Biochemist: The target is an anti-sigma factor antagonist from Micromonospora: MHTKPGQLLSTSVADLRITLTNIGGHLLRVSVAGEVDFATSDELRAALDAVLADLTGTPVEVDLAEVPFLDSSGVHALLDAYAGAADRDCRLVVANAQPVVRRVLEITGVLALLGLAPAGR

The starting binder is a nanobody, numbered sequentially along its chain: QVQLQESGGGLEQPGGSLRLSCATSGVSGIILAIGWYRQAPGKQRELVATFRRGSGAKYADFVEGRFTISRDNAKNTVYLQMNGLRPEDTAVYYCHALIFDAEDGEIRSYWGQGTQVTVSS

All structures and binding changes here are computed predictions, not lab measurements.

The binder's Arg53 forms a salt bridge with target Asp54, its Glu106 grazes target Arg17, Ile18 and Thr19, and its Ser109 hydrogen-bonds to target Glu43. What would you anticipate from R53H, E106V and S109N?

Structural biologist: A large decline in predicted binding, with no reliable pose. Histidine is shorter and mostly neutral, so it probably gives up the salt bridge, though any of the three substitutions could contribute.

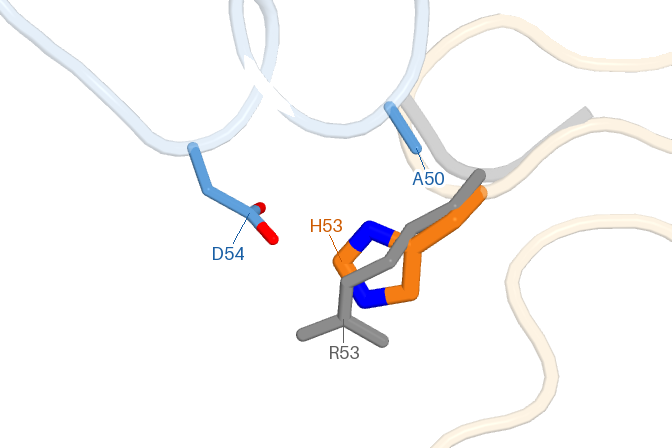
R53H is overlaid on the earlier pose near target Ala50 and Asp54, with the old side chain gray, the new one orange and target residues blue. Here and below, any dashes link polar atoms that lie close in one sampled model; only those that persist from model to model count as bonds in the text.

Biochemist: The binder's Arg52 rests against target Ala46 and Asp49. Its Ile107 pairs backbones with target Ile18 and contacts Ile18 and Leu20. Would you expect R52T, E106R and I107F to help engagement?

Structural biologist: No, they should hinder it severely, and no convincing complex emerges. Threonine may fall short of the target's helix, while phenylalanine may crowd the paired backbones.

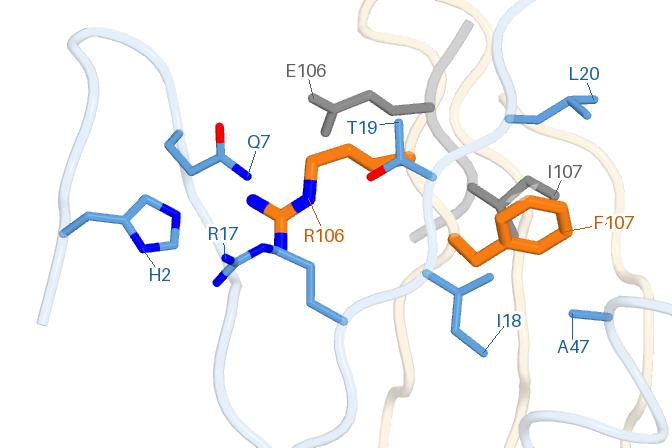
I107F and E106R are shown with target Arg17, Ile18, Thr19, Leu20 and Ala47.

Biochemist: The binder's Ala33 just brushes target Ala46. Before I order A33S with S109Y, which replaces the serine bonded to target Glu43, does the pair hurt binding?

Structural biologist: Yes, predicted binding suffers badly, and the binder's placement becomes uncertain. Tyrosine keeps a hydroxyl but may hold it too far out to reproduce serine's hydrogen bond.

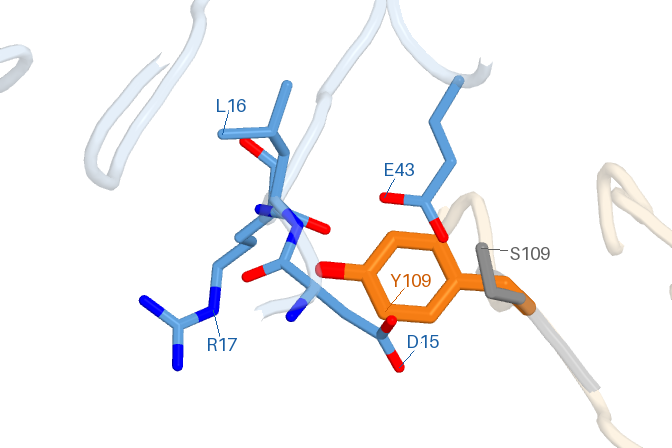
S109Y is overlaid on the earlier pose beside target Asp15, Leu16, Arg17 and Glu43.

Biochemist: What would you anticipate from R53W and I107V, changing the binder's contacts with target Asp54 and with Ile18 and Leu20, respectively?

Structural biologist: A steep predicted decline, without a dependable pose. Tryptophan cannot form a salt bridge, and the smaller valine may cover less of the hydrophobic strand.

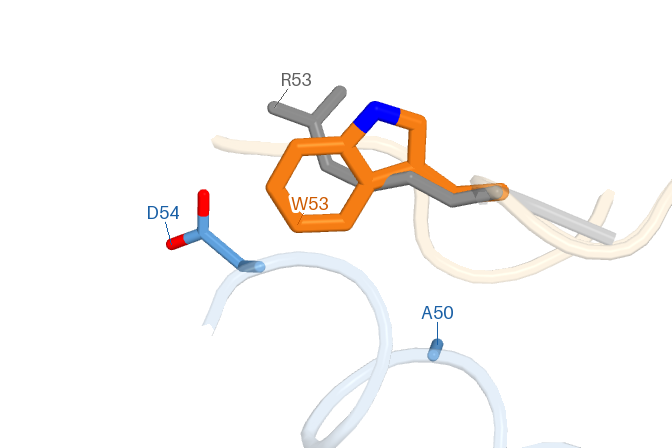
R53W is shown with target Ala50 and Asp54.

Biochemist: The binder's Leu32 lies against target Ala50, its Arg53 pairs with Asp54, and its Ser55 hydrogen-bonds to target Asp49. Would L32N, R53K and S55R help?

Structural biologist: Yes, they should help greatly, making this mutant the best design so far. Asn32 still contacts target Ala50, Lys53 touches Ala50 while keeping the Asp54 salt bridge, and Arg55 forms a salt bridge with Asp49. Elsewhere, target Asp15 gains contact with binder Ser109 and a hydrogen bond from binder Trp111. Better charge matching with the acidic helix is a plausible reason, but the three substitutions share the credit, and all carry forward.

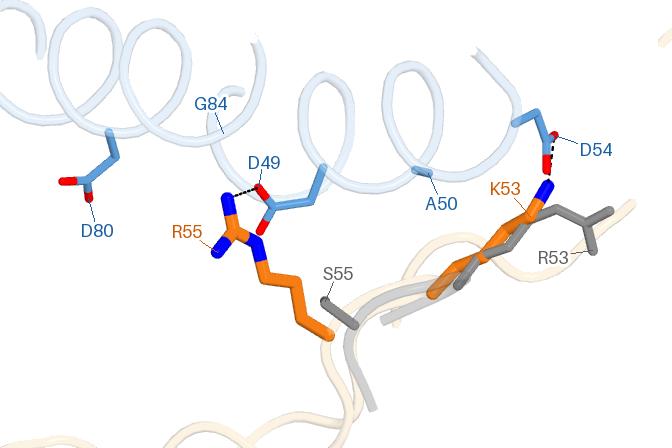
R53K and S55R are shown with target Asp49, Ala50 and Asp54.

Biochemist: Binder Lys53 now meets target Ala50 and Asp54, Ile107 meets Ile18, Leu20 and Ala47, and Ser109 meets Asp15 and Glu43. Before I order K53D, I107L and S109N, do they hurt?

Structural biologist: Yes, modelled binding falls sharply, leaving no trustworthy pose. Aspartate would face target Asp54 with a like charge, probably turning attraction into repulsion. The other substitutions may add to the damage.

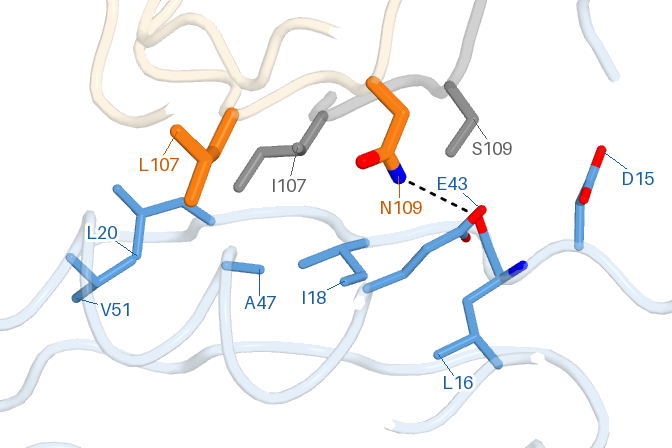
I107L and S109N are shown with target Asp15, Ile18, Leu20, Glu43 and Ala47.

Biochemist: Binder Asn32 and Lys53 both touch target Ala50. What would you anticipate from N32S with K53L?

Structural biologist: A large predicted loss, with the complex unresolved. Leucine could supply nonpolar contact but has no charge for target Asp54, which suggests that packing alone is insufficient there, although Ser32 could also be responsible.

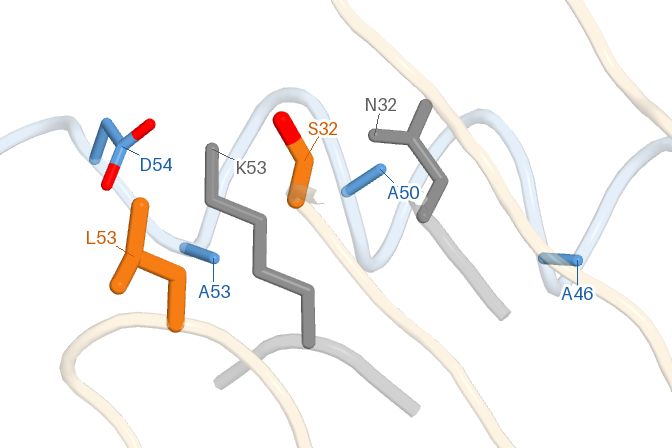
K53L and N32S are shown with target Ala46, Ala50, Ala53 and Asp54.

Biochemist: In the binder's CDR3 loop, Leu98 sits on target Ala46 and Ala47, Phe100 sits on Leu20, and Asp104 skims Thr19. Would L98F, F100V and D104E help engagement?

Structural biologist: No, they should weaken it greatly, and no pose is credible. The target's alanines present a shallow helix surface, where a larger ring at binder position 98 might hold the partners apart. Valine might also lose reach to target Leu20.

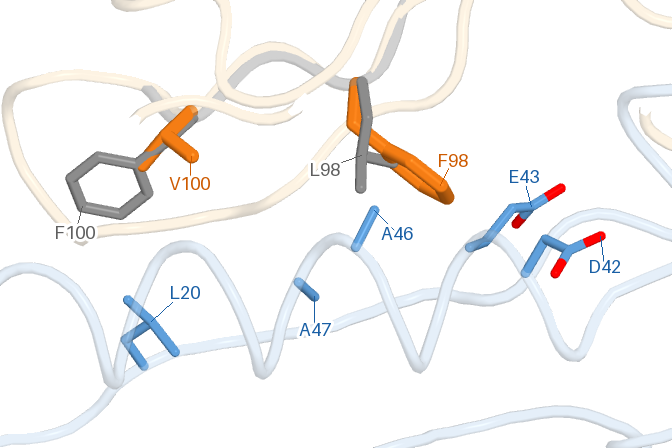
L98F and F100V are overlaid on the earlier pose near target Leu20, Glu43, Ala46 and Ala47.

Biochemist: Binder Arg52 now bridges to target Asp42 and Asp49, lying against Ala46 and the like-charged Arg45. Binder Lys53 pairs with Asp54, and His96 lightly touches target Glu43. Before I order R52K, K53T and H96K, does binding suffer?

Structural biologist: Yes, heavily in the prediction, with no settled placement. Lysine may be unable to span two aspartates as arginine's broad tip does, and threonine removes the charge facing target Asp54.

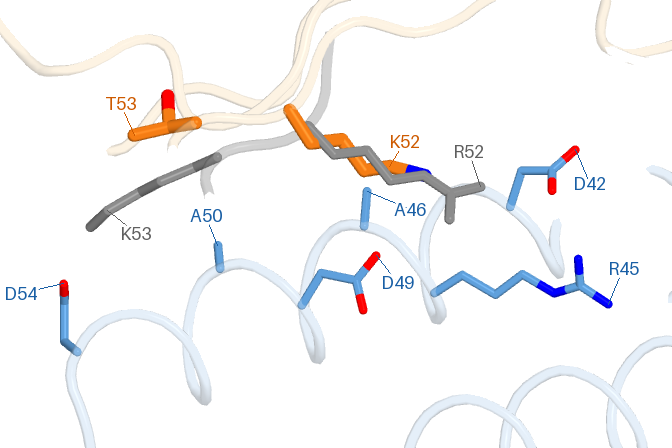
R52K and K53T are overlaid on the earlier pose near target Asp42, Arg45, Asp49 and Asp54.

Biochemist: What would you anticipate from N32S and L98W, where the binder covers target Ala50, Ala46 and Ala47?

Structural biologist: A major drop in expected binding, with new contacts too uncertain to describe. Tryptophan may be too bulky against the helix, but N32S again prevents a clean attribution.

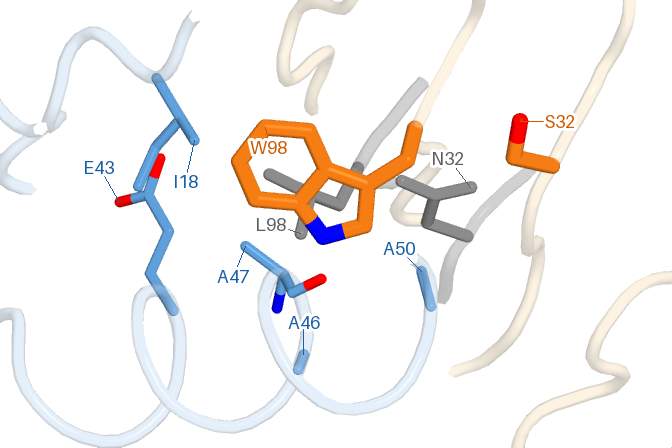
L98W and N32S are shown with target Glu43, Ala46, Ala47 and Ala50.

Biochemist: Binder Gly54 scarcely reaches target Ala53. Would G54L help, together with L98Y over target Ala46 and Ala47?

Structural biologist: No, engagement should be far poorer, and no clear pose appears. Phenylalanine, tryptophan and tyrosine at binder position 98 all accompany losses, suggesting limited room, though none is tested alone. Replacing glycine could also strain the CDR2 loop.

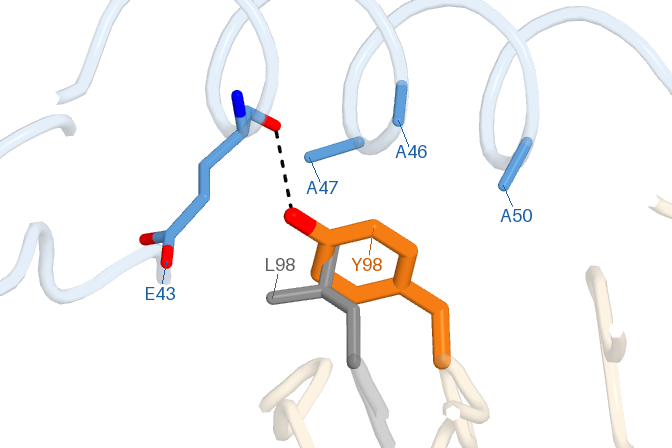
L98Y is shown with target Glu43, Ala46, Ala47 and Ala50.

Biochemist: Binder Phe100 contacts target Leu20, while Asp104 only grazes Thr19. Before F100L and D104L go on the order sheet, do they hurt?

Structural biologist: No, they actually improve predicted binding, and both carry forward in the best design so far. Leu100 keeps the contact with target Leu20, so an aromatic ring seems unnecessary. Leu104 has no persistent partner. A better fit at 100, or one less negative charge near an acidic target, could explain the gain.

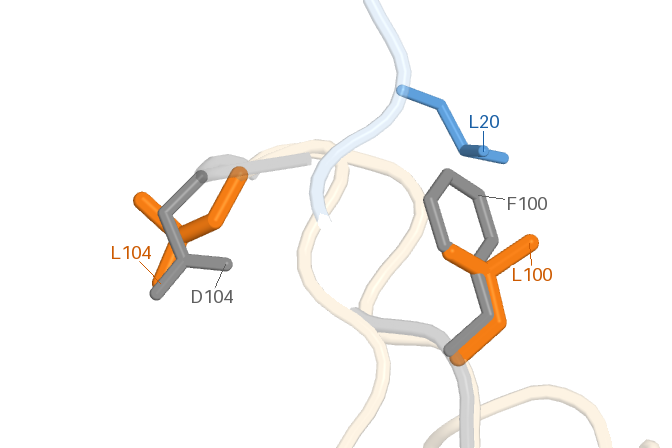
F100L and D104L are shown with target Leu20.

Biochemist: Binder Asn32 rests on target Ala50, and binder Ala102 makes no lasting contact. What would you anticipate from N32H and A102P?

Structural biologist: Essentially no predicted change, so neither is kept. His32 still meets target Ala50, and Pro102 finds no stable partner. Position 32 appears fairly tolerant, since leucine, asparagine and histidine all make that contact.

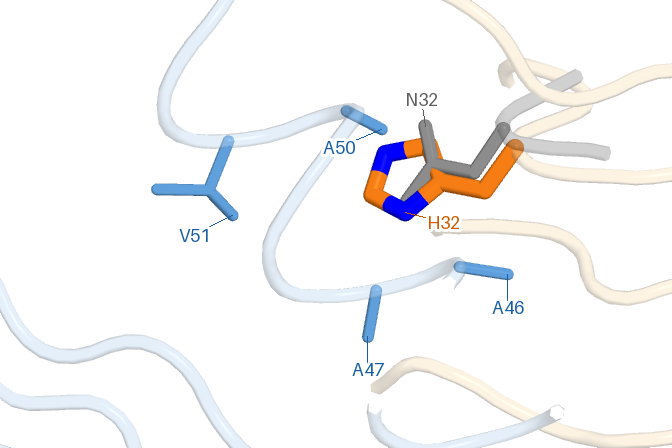
N32H is shown with target Ala46, Ala47, Ala50 and Val51.

Biochemist: Binder Lys53 and Arg55 pair with target Asp54 and Asp49, while Gly54 brushes Ala53. Would K53R, G54L and R55L help engagement?

Structural biologist: No, they should impair it severely, and the pose is lost. Arg53 already bridges to target Asp54 in the starting design, so suspicion falls more on removing the charge at 55 or the flexible glycine at 54.

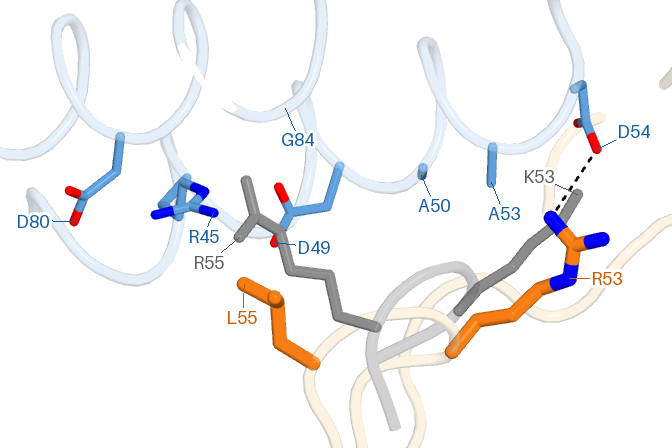
R55L and K53R are shown with target Asp49, Ala50, Ala53 and Asp54.

Biochemist: Neither Lys58 in the binder's CDR2 nor Asp101 in its CDR3 consistently touches the target. Before I order K58V and D101N, do they hurt?

Structural biologist: No, computed binding improves, and both are kept. Neither new residue makes a steady contact either, so the contacts do not explain the gain.

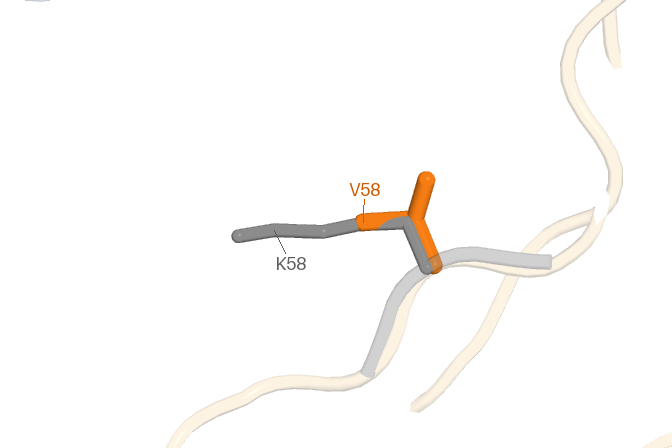
K58V is shown with no target residue close enough to draw.

Biochemist: Which design is best overall?

Structural biologist: That last mutant, carrying L32N, R53K, S55R, K58V, F100L, D101N and D104L. Its interface is confidently modelled, and its predicted binding is far better than the starting design's: QVQLQESGGGLEQPGGSLRLSCATSGVSGIINAIGWYRQAPGKQRELVATFRKGRGAVYADFVEGRFTISRDNAKNTVYLQMNGLRPEDTAVYYCHALILNAELGEIRSYWGQGTQVTVSS

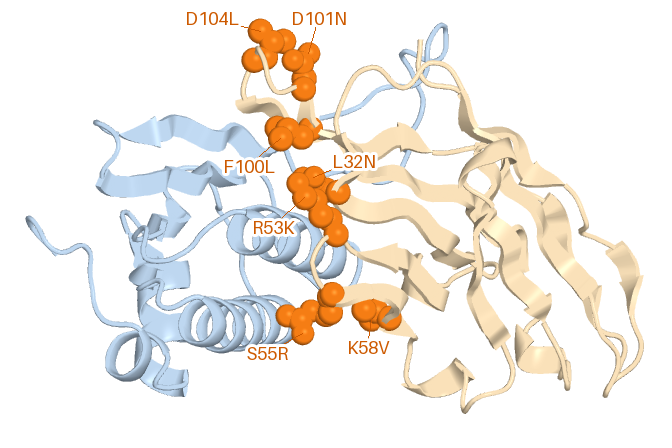
The final complex shows the target in pale blue and the binder in pale orange, with side chains that differ from the start as orange spheres.

Biochemist: What does this target want from a binder?

Structural biologist: The predictions favor positive CDR2 side chains along its acidic helix: Arg52 for target Asp42 and Asp49, lysine or arginine at 53 for Asp54, and Arg55 for Asp49.

In CDR3, they favor medium-sized aliphatic residues: Leu98 on target Ala46 and Ala47, Leu100 on Leu20, and Ile107 on Ile18 and Leu20. Binder Gly105 and Ile107 also hydrogen-bond to that strand's backbone, and the small Ser109 bonds to target Glu43. The framework contributes too, with Gln44 and Glu46 on target Phe38, Leu47 on Asp42, and the binder's Arg45 and Trp111 engaging Asp15.

They disfavor neutral or acidic residues at binder position 53, aromatics at 98, larger residues at 109, leucine at 54, serine at 32, and replacing Arg52 or Ile107. Those substitutions always come with others, so each warning remains an inference.